A nanobody against a bacterial cupin domain-containing protein

An arginine stood out on one strand of the target, a bacterial cupin domain-containing protein. Set among threonines and methionines, it offered a charged tip, an aliphatic stem and a backbone available for pairing. The binder was a nanobody (VHH). All structures and outcomes described here were computed, and none was measured in the laboratory.

Target sequence: MLSRRGFAGCALCAAVGLVATNVQAQTGGVTRTMLGTSDYPGNGKVSILMTVEIPPNAVIARHTHPGVESSVVMEGEVMLELDGQPARTYKAGEGFQVPPGVPHSGRGGPAASKLAATYIVEKDKPLASPA

Starting nanobody: QVQLVESGGGLVQPGGSLRLSCAASGFTFSDAYMTWVRQAPGKGPEWIAVIWPDGDILRTDSTKGRFTISRDNAKNTLYLQMTSLKPEDTALYYCAKTKGLPIFGKFDYRGPGTQVTVSS

Structure prediction before any mutation:
């Protein structure tokens, strides 16, 4: 079902109770919290530590990063689609890396999921760019 | 020409809530990365959150989840919902259009800001 489109009971959608009719939040709703940054040796790069919270069944649109992502699933699961590799679902305790510039997308499992992620990326570029 | 105009600030008691708005014009809002930044007296600017065109969010940990960024692309408006306000949140709050990670203070354009004062 399209349950991530039903906003009855959506904790992040505290706006007025017009929820049930016209809300279409299919992409989006992923929240990243930046826990810290450090300069990384090498000109123009930064290391970023964050958490990623993925609502049930949320789609993370296809995108790239200007550097390496290294992630571990803390809660729930995520299916990663990374160009050049078979799709794979990662569960709590498992991790993955995304090389610089490689398009990838994701889909959360039926429960809310949480990842711990680090990025070593170019400063001054968007952390994620559509692909 | 790009314009960003913030509103919704004011005086509020500790524990209170405010919703800030940022009306945008002069660019294609739905394609833009938008951010909220605050600047307290005597301090440098502190970014709070950035929101992607698709609604994904990167937020600072410093507000401990009390602030929620959102956008309404049909109204060309960016929002910041603030709850559980503390005296330490007293600052000028402004929105900005950005190309990169705002933690390095590089904005394309910013608004003049709206003052939030948290005081009993």
């Amino acid at each position: 079902m399209l349950s991530r489109r039903g906003f009855a009971g959506c904790a992040l959608c505290a706006a007025v109770g017009l929820v049930a009719t016209n809300v279409q939040a299919q992409t989006g709703g992923v929240t990243r919290t930046m826990l810290g940054t450090s300069d990384y040796p090498g000109n123009g790069k930064v290391s970023i530590l964050m958490t990623v919270e993925i609502p049930p069944n949320a789609v993370i649109a296809r995108h790239t990063h200007p550097g390496v992502e290294s992630s571990v699933v803390m809660e729930g699961e995520v299916m990663l689609e990374l160009d050049g590799q078979p799709a794979r679902t990662y569960k709590a305790g498992e991790g993955f890396q995304v090389p610089p510039g490689v398009p990838h997308s994701g889909r959360g499992g039926p429960a809310a999921s949480k990842l711990a992620a680090t990025y070593i990326v170019e400063k001054d570029k968007p952390l994620a760019s559509p692909a | 020409q790009v314009q960003l105009v913030e509103s919704g600030g004011g005086l509020v008691q500790p524990g209170g809530s405010l919703r800030l708005s940022c009306a945008a014009s002069g660019f294609t809002f739905s394609d833009a990365y938008m951010t909220w930044v605050r600047q307290a007296p005597g301090k440098g600017p502190e970014w709070i959150a950035v929101i992607w065109p698709d609604g994904d969010i990167l937020r600072t940990d410093s507000t401990k989840g009390r602030f929620t960024i959102s956008r309404d692309n049909a109204k060309n408006t960016l929002y910041l919902q603030m709850t559980s306000l503390k005296p330490e949140d007293t600052a000028l709050y402004y929105c900005a259009k950005t190309k990169g990670l705002p933690i390095f203070g590089k904005f394309d354009y910013r608004g003049p800001g709206t003052q939030v004062t948290v005081s009993s």

Residues were numbered sequentially along each chain, without an antibody scheme. Initially, the binder's CDR2 paired with the target backbone from Val30 to Met34, and its Asp56 formed a salt bridge with that arginine, Arg32. CDR3 lay against target residues including Met34, Val46 and Leu127. Each design was made from, and compared with, the best so far, termed the template.

1. The replacements modelled were lysine 99 to serine and proline 102 to aspartate, in CDR3, and they appeared to enhance binding. The pose shifted: Asp102 settled against target Pro126, and binder Leu101 gained a backbone hydrogen bond with target Leu127 and packing on Ala128, although binder Tyr33 and Trp52 lost their hold on Ala128. Neither replacement could be credited alone, and both entered the template.

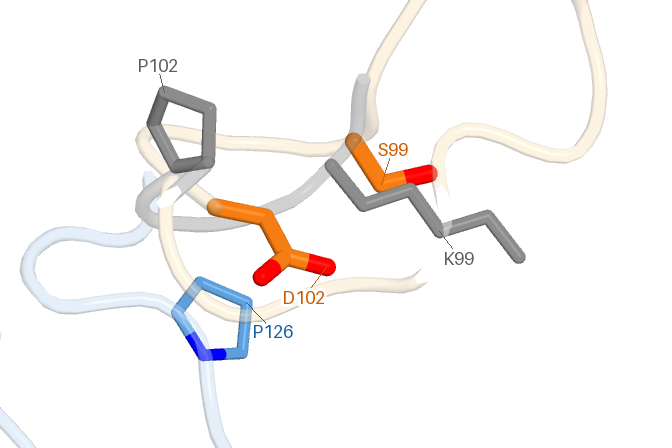
Lysine 99 to serine and proline 102 to aspartate near target Pro126, with the old binder laid onto the new pose (old side chains gray, new orange, target residues blue). The close-ups each come from a single predicted structure, whose polar contacts are dashed; only those that persist from model to model count as bonds in the text.

2. Arginine 59 to lysine, in CDR2, left predicted binding about the same. Lysine kept the backbone bonds with target Arg32 and Met34 and the packing on Thr31 and Thr33, suggesting that the lost hydrogen bond to Thr33 mattered little. The template retained arginine.

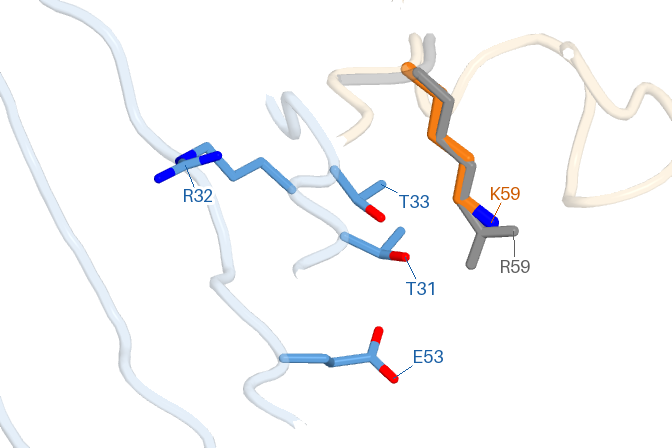
Arginine 59 to lysine beside target Thr31, Arg32, Thr33 and Glu53.

3. With tryptophan 52 to tyrosine, in CDR2, predicted affinity rose. Both rings rested on target Arg32, but tyrosine added a hydrogen bond to it, plausibly because its hydroxyl suited so polar a neighbour. Tyr52 was carried forward.

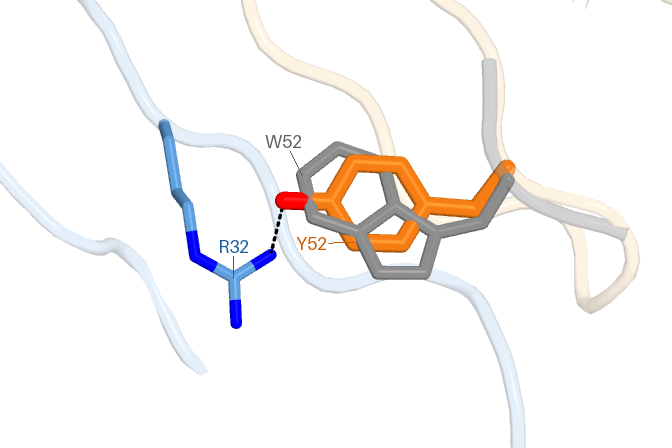
Tryptophan 52 to tyrosine beside target Arg32.

4. Aspartate 56 to leucine and arginine 59 to leucine were modelled together and appeared to impair binding severely. Asp56 had bonded to the backbone of target Gly29 and Val30 and paired with the charge of Arg32, while Arg59 had lain along the strand. The new binder could not be placed reliably, so the loss of polar side chains was only a possible explanation. The template stood.

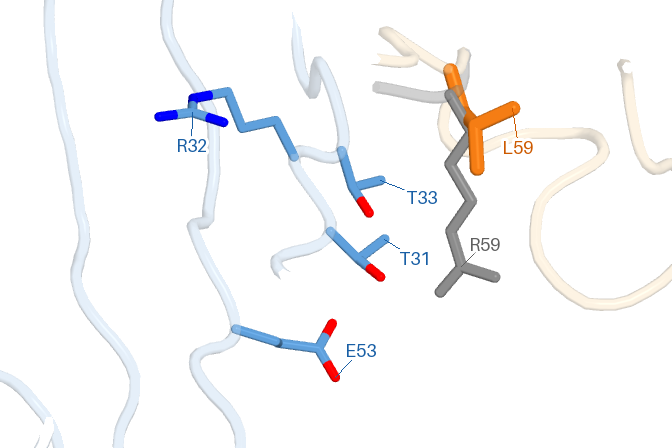
Arginine 59 to leucine with target Thr31, Arg32, Thr33 and Glu53.

5. Serine 99 to arginine with phenylalanine 104 to serine weakened predicted binding. Position 99 made no steady contact in either form, whereas Phe104 had covered target Val46 and Ile48, and Ser104 merely grazed Lys123. Uncovering that hydrophobic patch was a likely cost, although binder Asp102 also left target Pro126. Neither replacement was kept.

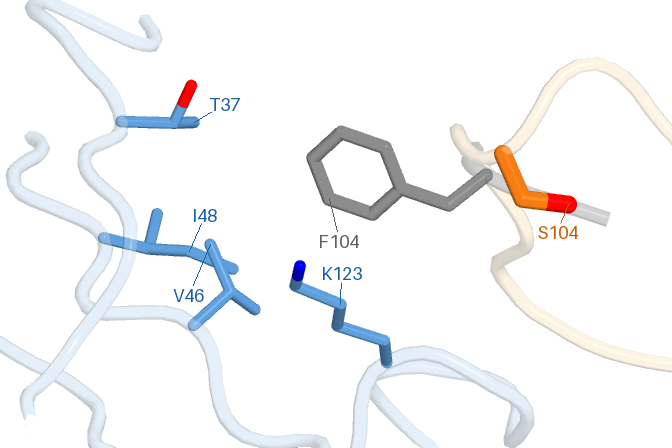
Phenylalanine 104 to serine near target Thr37, Val46, Ile48 and Lys123.

6. With leucine 101 to phenylalanine, in CDR3, computed affinity fell sharply. Leucine had packed against target Leu127 and Ala128 and formed backbone hydrogen bonds with both. Phenylalanine kept only the packing on Leu127, perhaps because its ring held the two backbones apart. Leucine was retained.

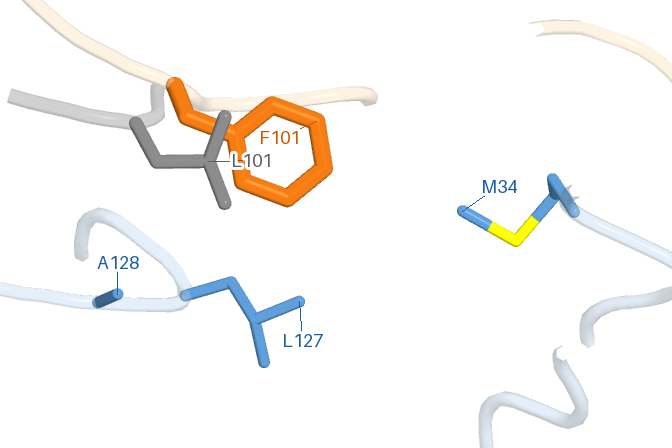
Leucine 101 to phenylalanine near target Met34, Leu127 and Ala128.

7. This design combined tyrosine 33 to phenylalanine, in CDR1, with leucine 58 to alanine, in CDR2, and in the model it appeared to enhance binding. Phe33 rested on target Pro130, which tyrosine had only brushed. Ala58 kept contact with target Arg32 but gave up Met34 and Met50. Binder Ile57 gained packing on target Thr31, while Arg32 lost its salt bridge with binder Asp56 and its packing with Tyr52. A better ring fit on proline or less bulk beside the strand may have outweighed these losses. Both replacements joined the template.

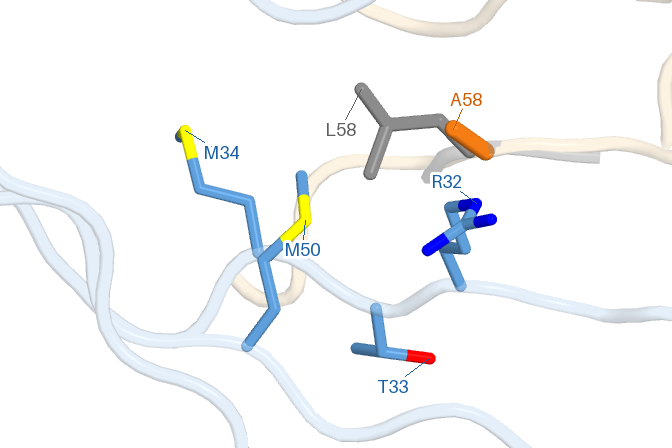
Leucine 58 to alanine near target Arg32, Thr33, Met34 and Met50.

8. Glycine 55 to alanine, in CDR2, left computed binding essentially unchanged. Either residue only skimmed target Gly28 and Gly29, so the added methyl group apparently found little to engage. Glycine stayed.

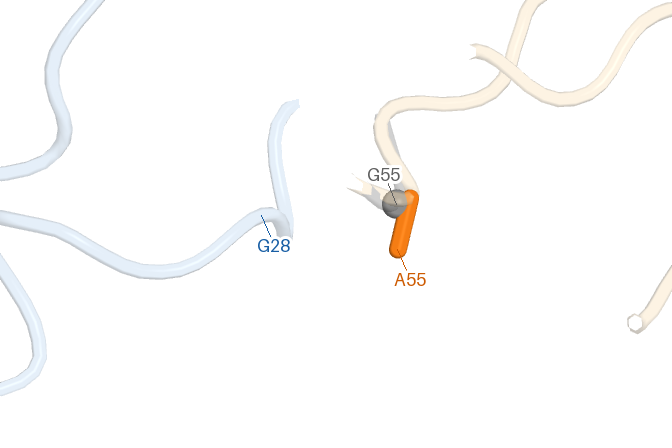
Glycine 55 to alanine beside target Gly28.

9. With leucine 101 to phenylalanine and isoleucine 103 to phenylalanine, predicted affinity fell. Here Phe101 preserved the backbone bonds and reached target Met50, while Phe103 extended from target Met34 to Thr37, Ile48 and Leu127. These richer contacts did not explain the decline, and the design was set aside.

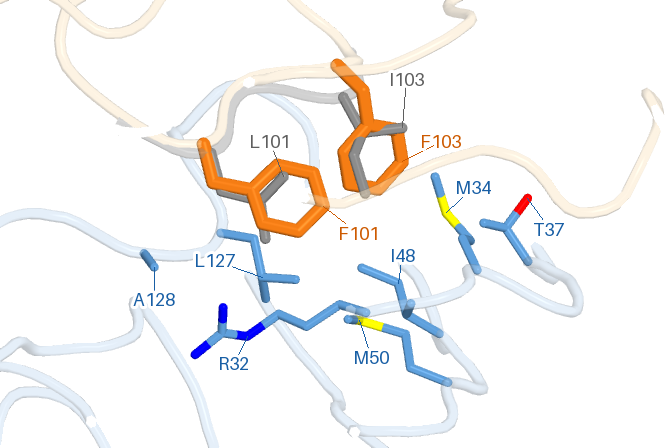
Leucine 101 and isoleucine 103, each to phenylalanine, among target Met34, Thr37, Ile48, Met50, Leu127 and Ala128.

10. Aspartate 102 to serine, when modelled, appeared to leave binding largely unaffected. Serine made only glancing contact with target Pro126, where aspartate had packed, implying that neither this packing nor the charge was essential. The template kept aspartate.

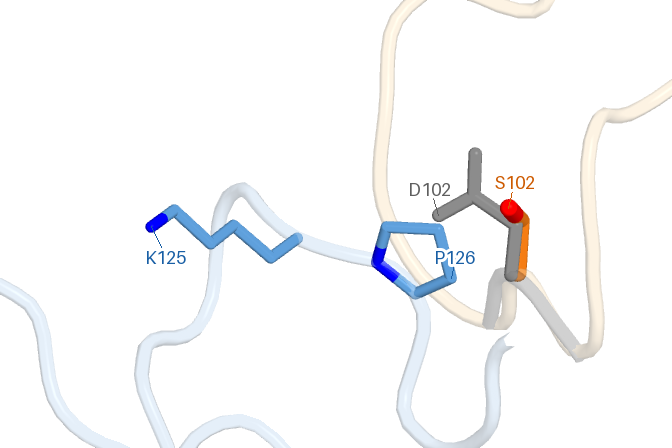
Aspartate 102 to serine beside target Lys125 and Pro126.

11. Aspartate 56 to leucine with leucine 101 to serine greatly weakened predicted binding. Leu56 lacked the hydrogen bonds to target Gly29 and Val30, and Ser101 left target Leu127 and Ala128 for Asp124 as the pose shifted. Both binder loops had probably lost an anchor, and the template was unchanged.

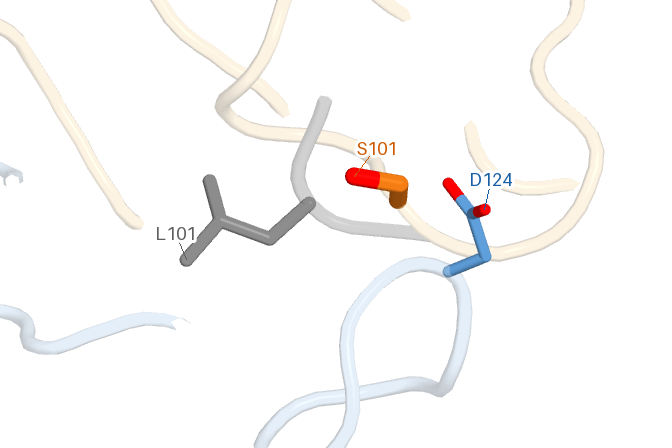
Leucine 101 to serine near target Asp124, with the old binder laid onto the new pose.

12. With leucine 101 to tryptophan and lysine 106 to arginine, modelled affinity fell steeply. Trp101 held target Leu127 but lost Ala128, and binder Ala58, Asp102 and Phe104 each lost packing, as though the large ring had unsettled the interface. Arg106 gained hydrogen bonds to the backbone of target Lys123 and Asp124, evidently without compensating. Neither was adopted.

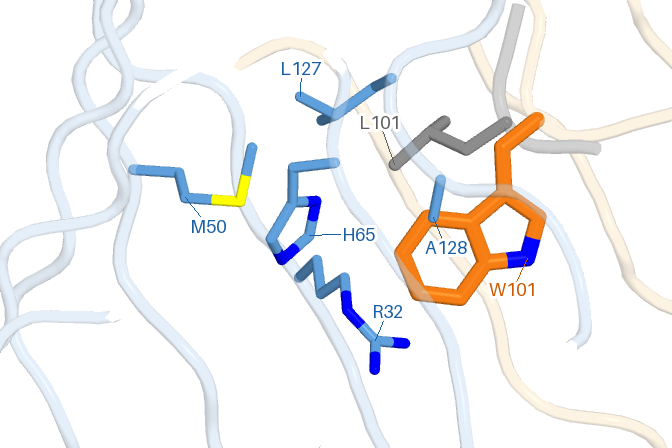
Leucine 101 to tryptophan among target Arg32, Met50, His65, Leu127 and Ala128.

13. The replacement modelled was alanine 58 to tryptophan, and it appeared to impair binding greatly. The indole reached beyond target Arg32 to Met50 and Leu127, but the pose moved, separating binder Asp54, Asp102 and Phe104 from target Gly28, Pro126 and Thr37, respectively. Despite regained salt bridges to target Arg32 and Glu53, the ring seemed too bulky here. Alanine remained.

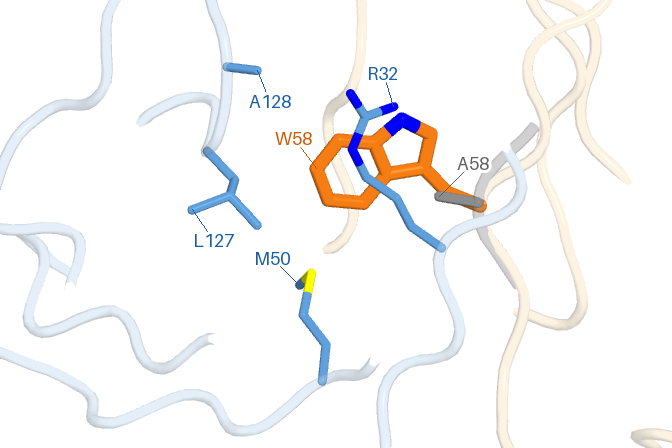
Alanine 58 to tryptophan among target Arg32, Met50, Leu127 and Ala128.

14. Isoleucine 103 to phenylalanine, on its own, weakened computed binding. The ring kept isoleucine's contact with target Met34 and added Ile48, Met50 and Leu127. As in design 9, the contacts offered no explanation, although a rigid ring may have fitted less comfortably than a branched chain. Isoleucine was retained.

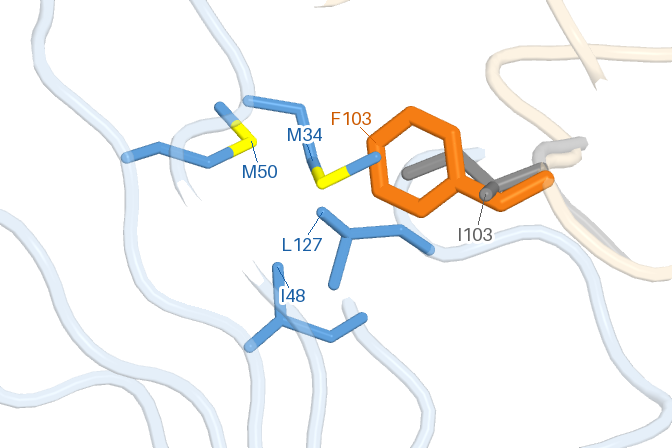
Isoleucine 103 to phenylalanine among target Met34, Ile48, Met50 and Leu127.

15. With tyrosine 52 to methionine and phenylalanine 104 to tyrosine, predicted affinity stayed about where it was. Met52 lost the hydrogen bond to target Arg32, while Tyr104 kept its packing and gained a hydrogen bond to target Thr37. The effects may have cancelled, or both may have been small. The template stood.

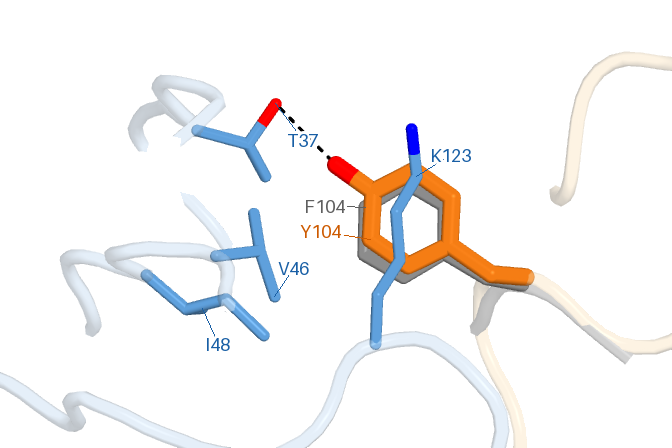
Phenylalanine 104 to tyrosine near target Thr37, Val46, Ile48 and Lys123.

16. Aspartate 54 to leucine and arginine 59 to histidine, modelled together in CDR2, appeared to impair binding severely. The pose shifted, Leu54 lost the backbone bond with target Gly28, and His59 kept none of arginine's steady contacts from target Thr31 to Met34. Disrupted strand pairing was the probable cause, though neither replacement could be singled out. Both were discarded.

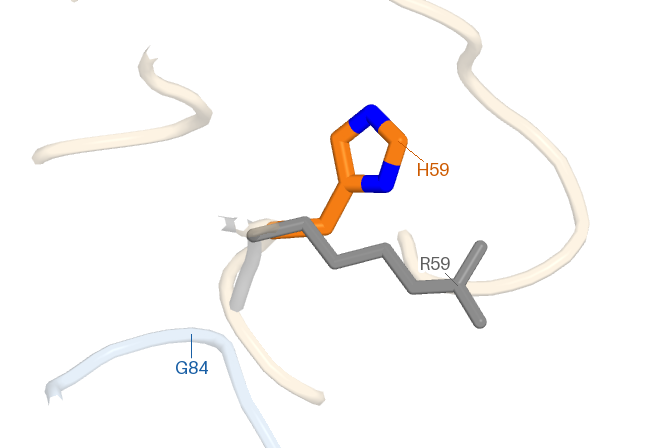
Arginine 59 to histidine with target Gly84, the old binder laid onto the new pose.

17. Serine 99 to leucine with leucine 101 to aspartate weakened predicted binding. Leu99 found no stable partner. Asp101 preserved the backbone bonds but no longer packed against target Leu127, a nonpolar neighbour presumably ill suited to a carboxylate. Neither was carried forward.

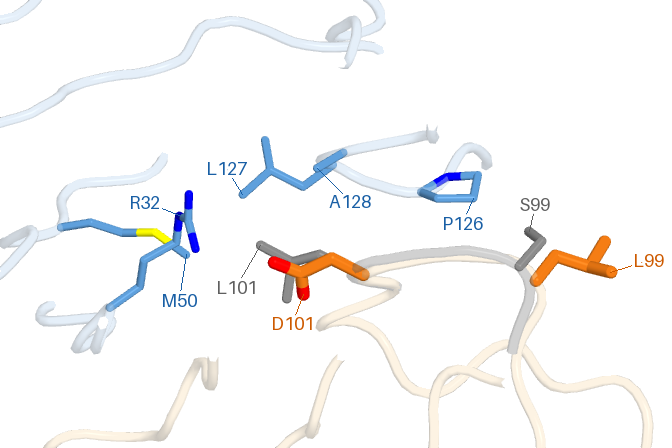
Serine 99 to leucine and leucine 101 to aspartate near target Pro126, Leu127 and Ala128.

18. With leucine 101 to tyrosine, expected affinity fell sharply. Tyrosine reached target Met50 but lost the backbone bond with Ala128, and contacts with target Gly28, Thr37 and Pro126 disappeared elsewhere. Every severe decline involving binder position 101 shared the loss of that bond, which suggested that it mattered. Leucine stayed.

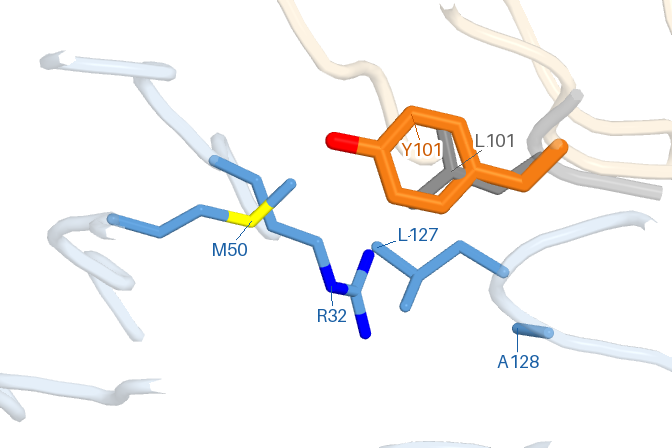
Leucine 101 to tyrosine among target Arg32, Met50, Leu127 and Ala128.

The best overall was design 7, which carried tyrosine 33 to phenylalanine, tryptophan 52 to tyrosine, leucine 58 to alanine, lysine 99 to serine and proline 102 to aspartate. It was predicted to bind far better than the starting nanobody, and its interface was modelled with confidence.

Final nanobody: QVQLVESGGGLVQPGGSLRLSCAASGFTFSDAFMTWVRQAPGKGPEWIAVIYPDGDIARTDSTKGRFTISRDNAKNTLYLQMTSLKPEDTALYYCAKTSGLDIFGKFDYRGPGTQVTVSS

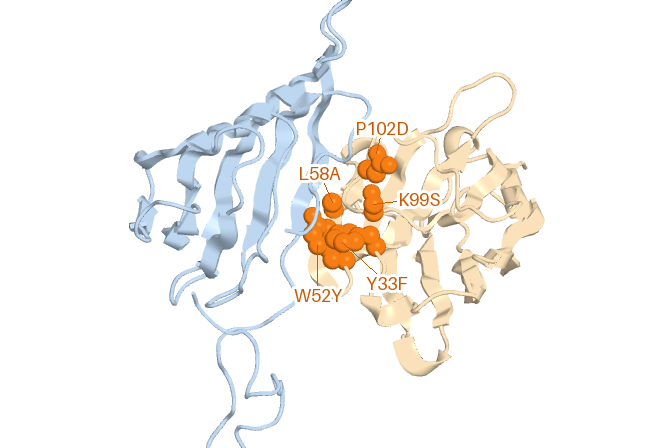
The whole final complex, with the target pale blue, the binder pale orange and the side chains that differ from the start as orange spheres.

Taken together, the predictions favored a binder that paired with the target backbone in two places. Along target Gly28 to Met34, this fell to binder Asp54, Asp56, Ile57, Arg59 and Asp61. Position 59 accepted either arginine or lysine, tyrosine served better than tryptophan at 52, and a small residue at 58 did well in combination with phenylalanine at 33. At target Leu127 and Ala128, binder Leu101 supplied both backbone bonds and nonpolar packing, and every design that replaced it fared worse.

Between these anchors, the predictions favored isoleucine at binder position 103, against target Met34, and probably an aromatic ring at 104, against target Val46. Binder positions 55 and 102 tolerated the small residues tried. The models argued against aromatic rings at 101 and 103 and tryptophan at 58, even where these touched more of the target. On the weaker evidence of paired replacements, they also disfavored serine or aspartate at 101, leucine at 54 or 56, and leucine or histidine at 59.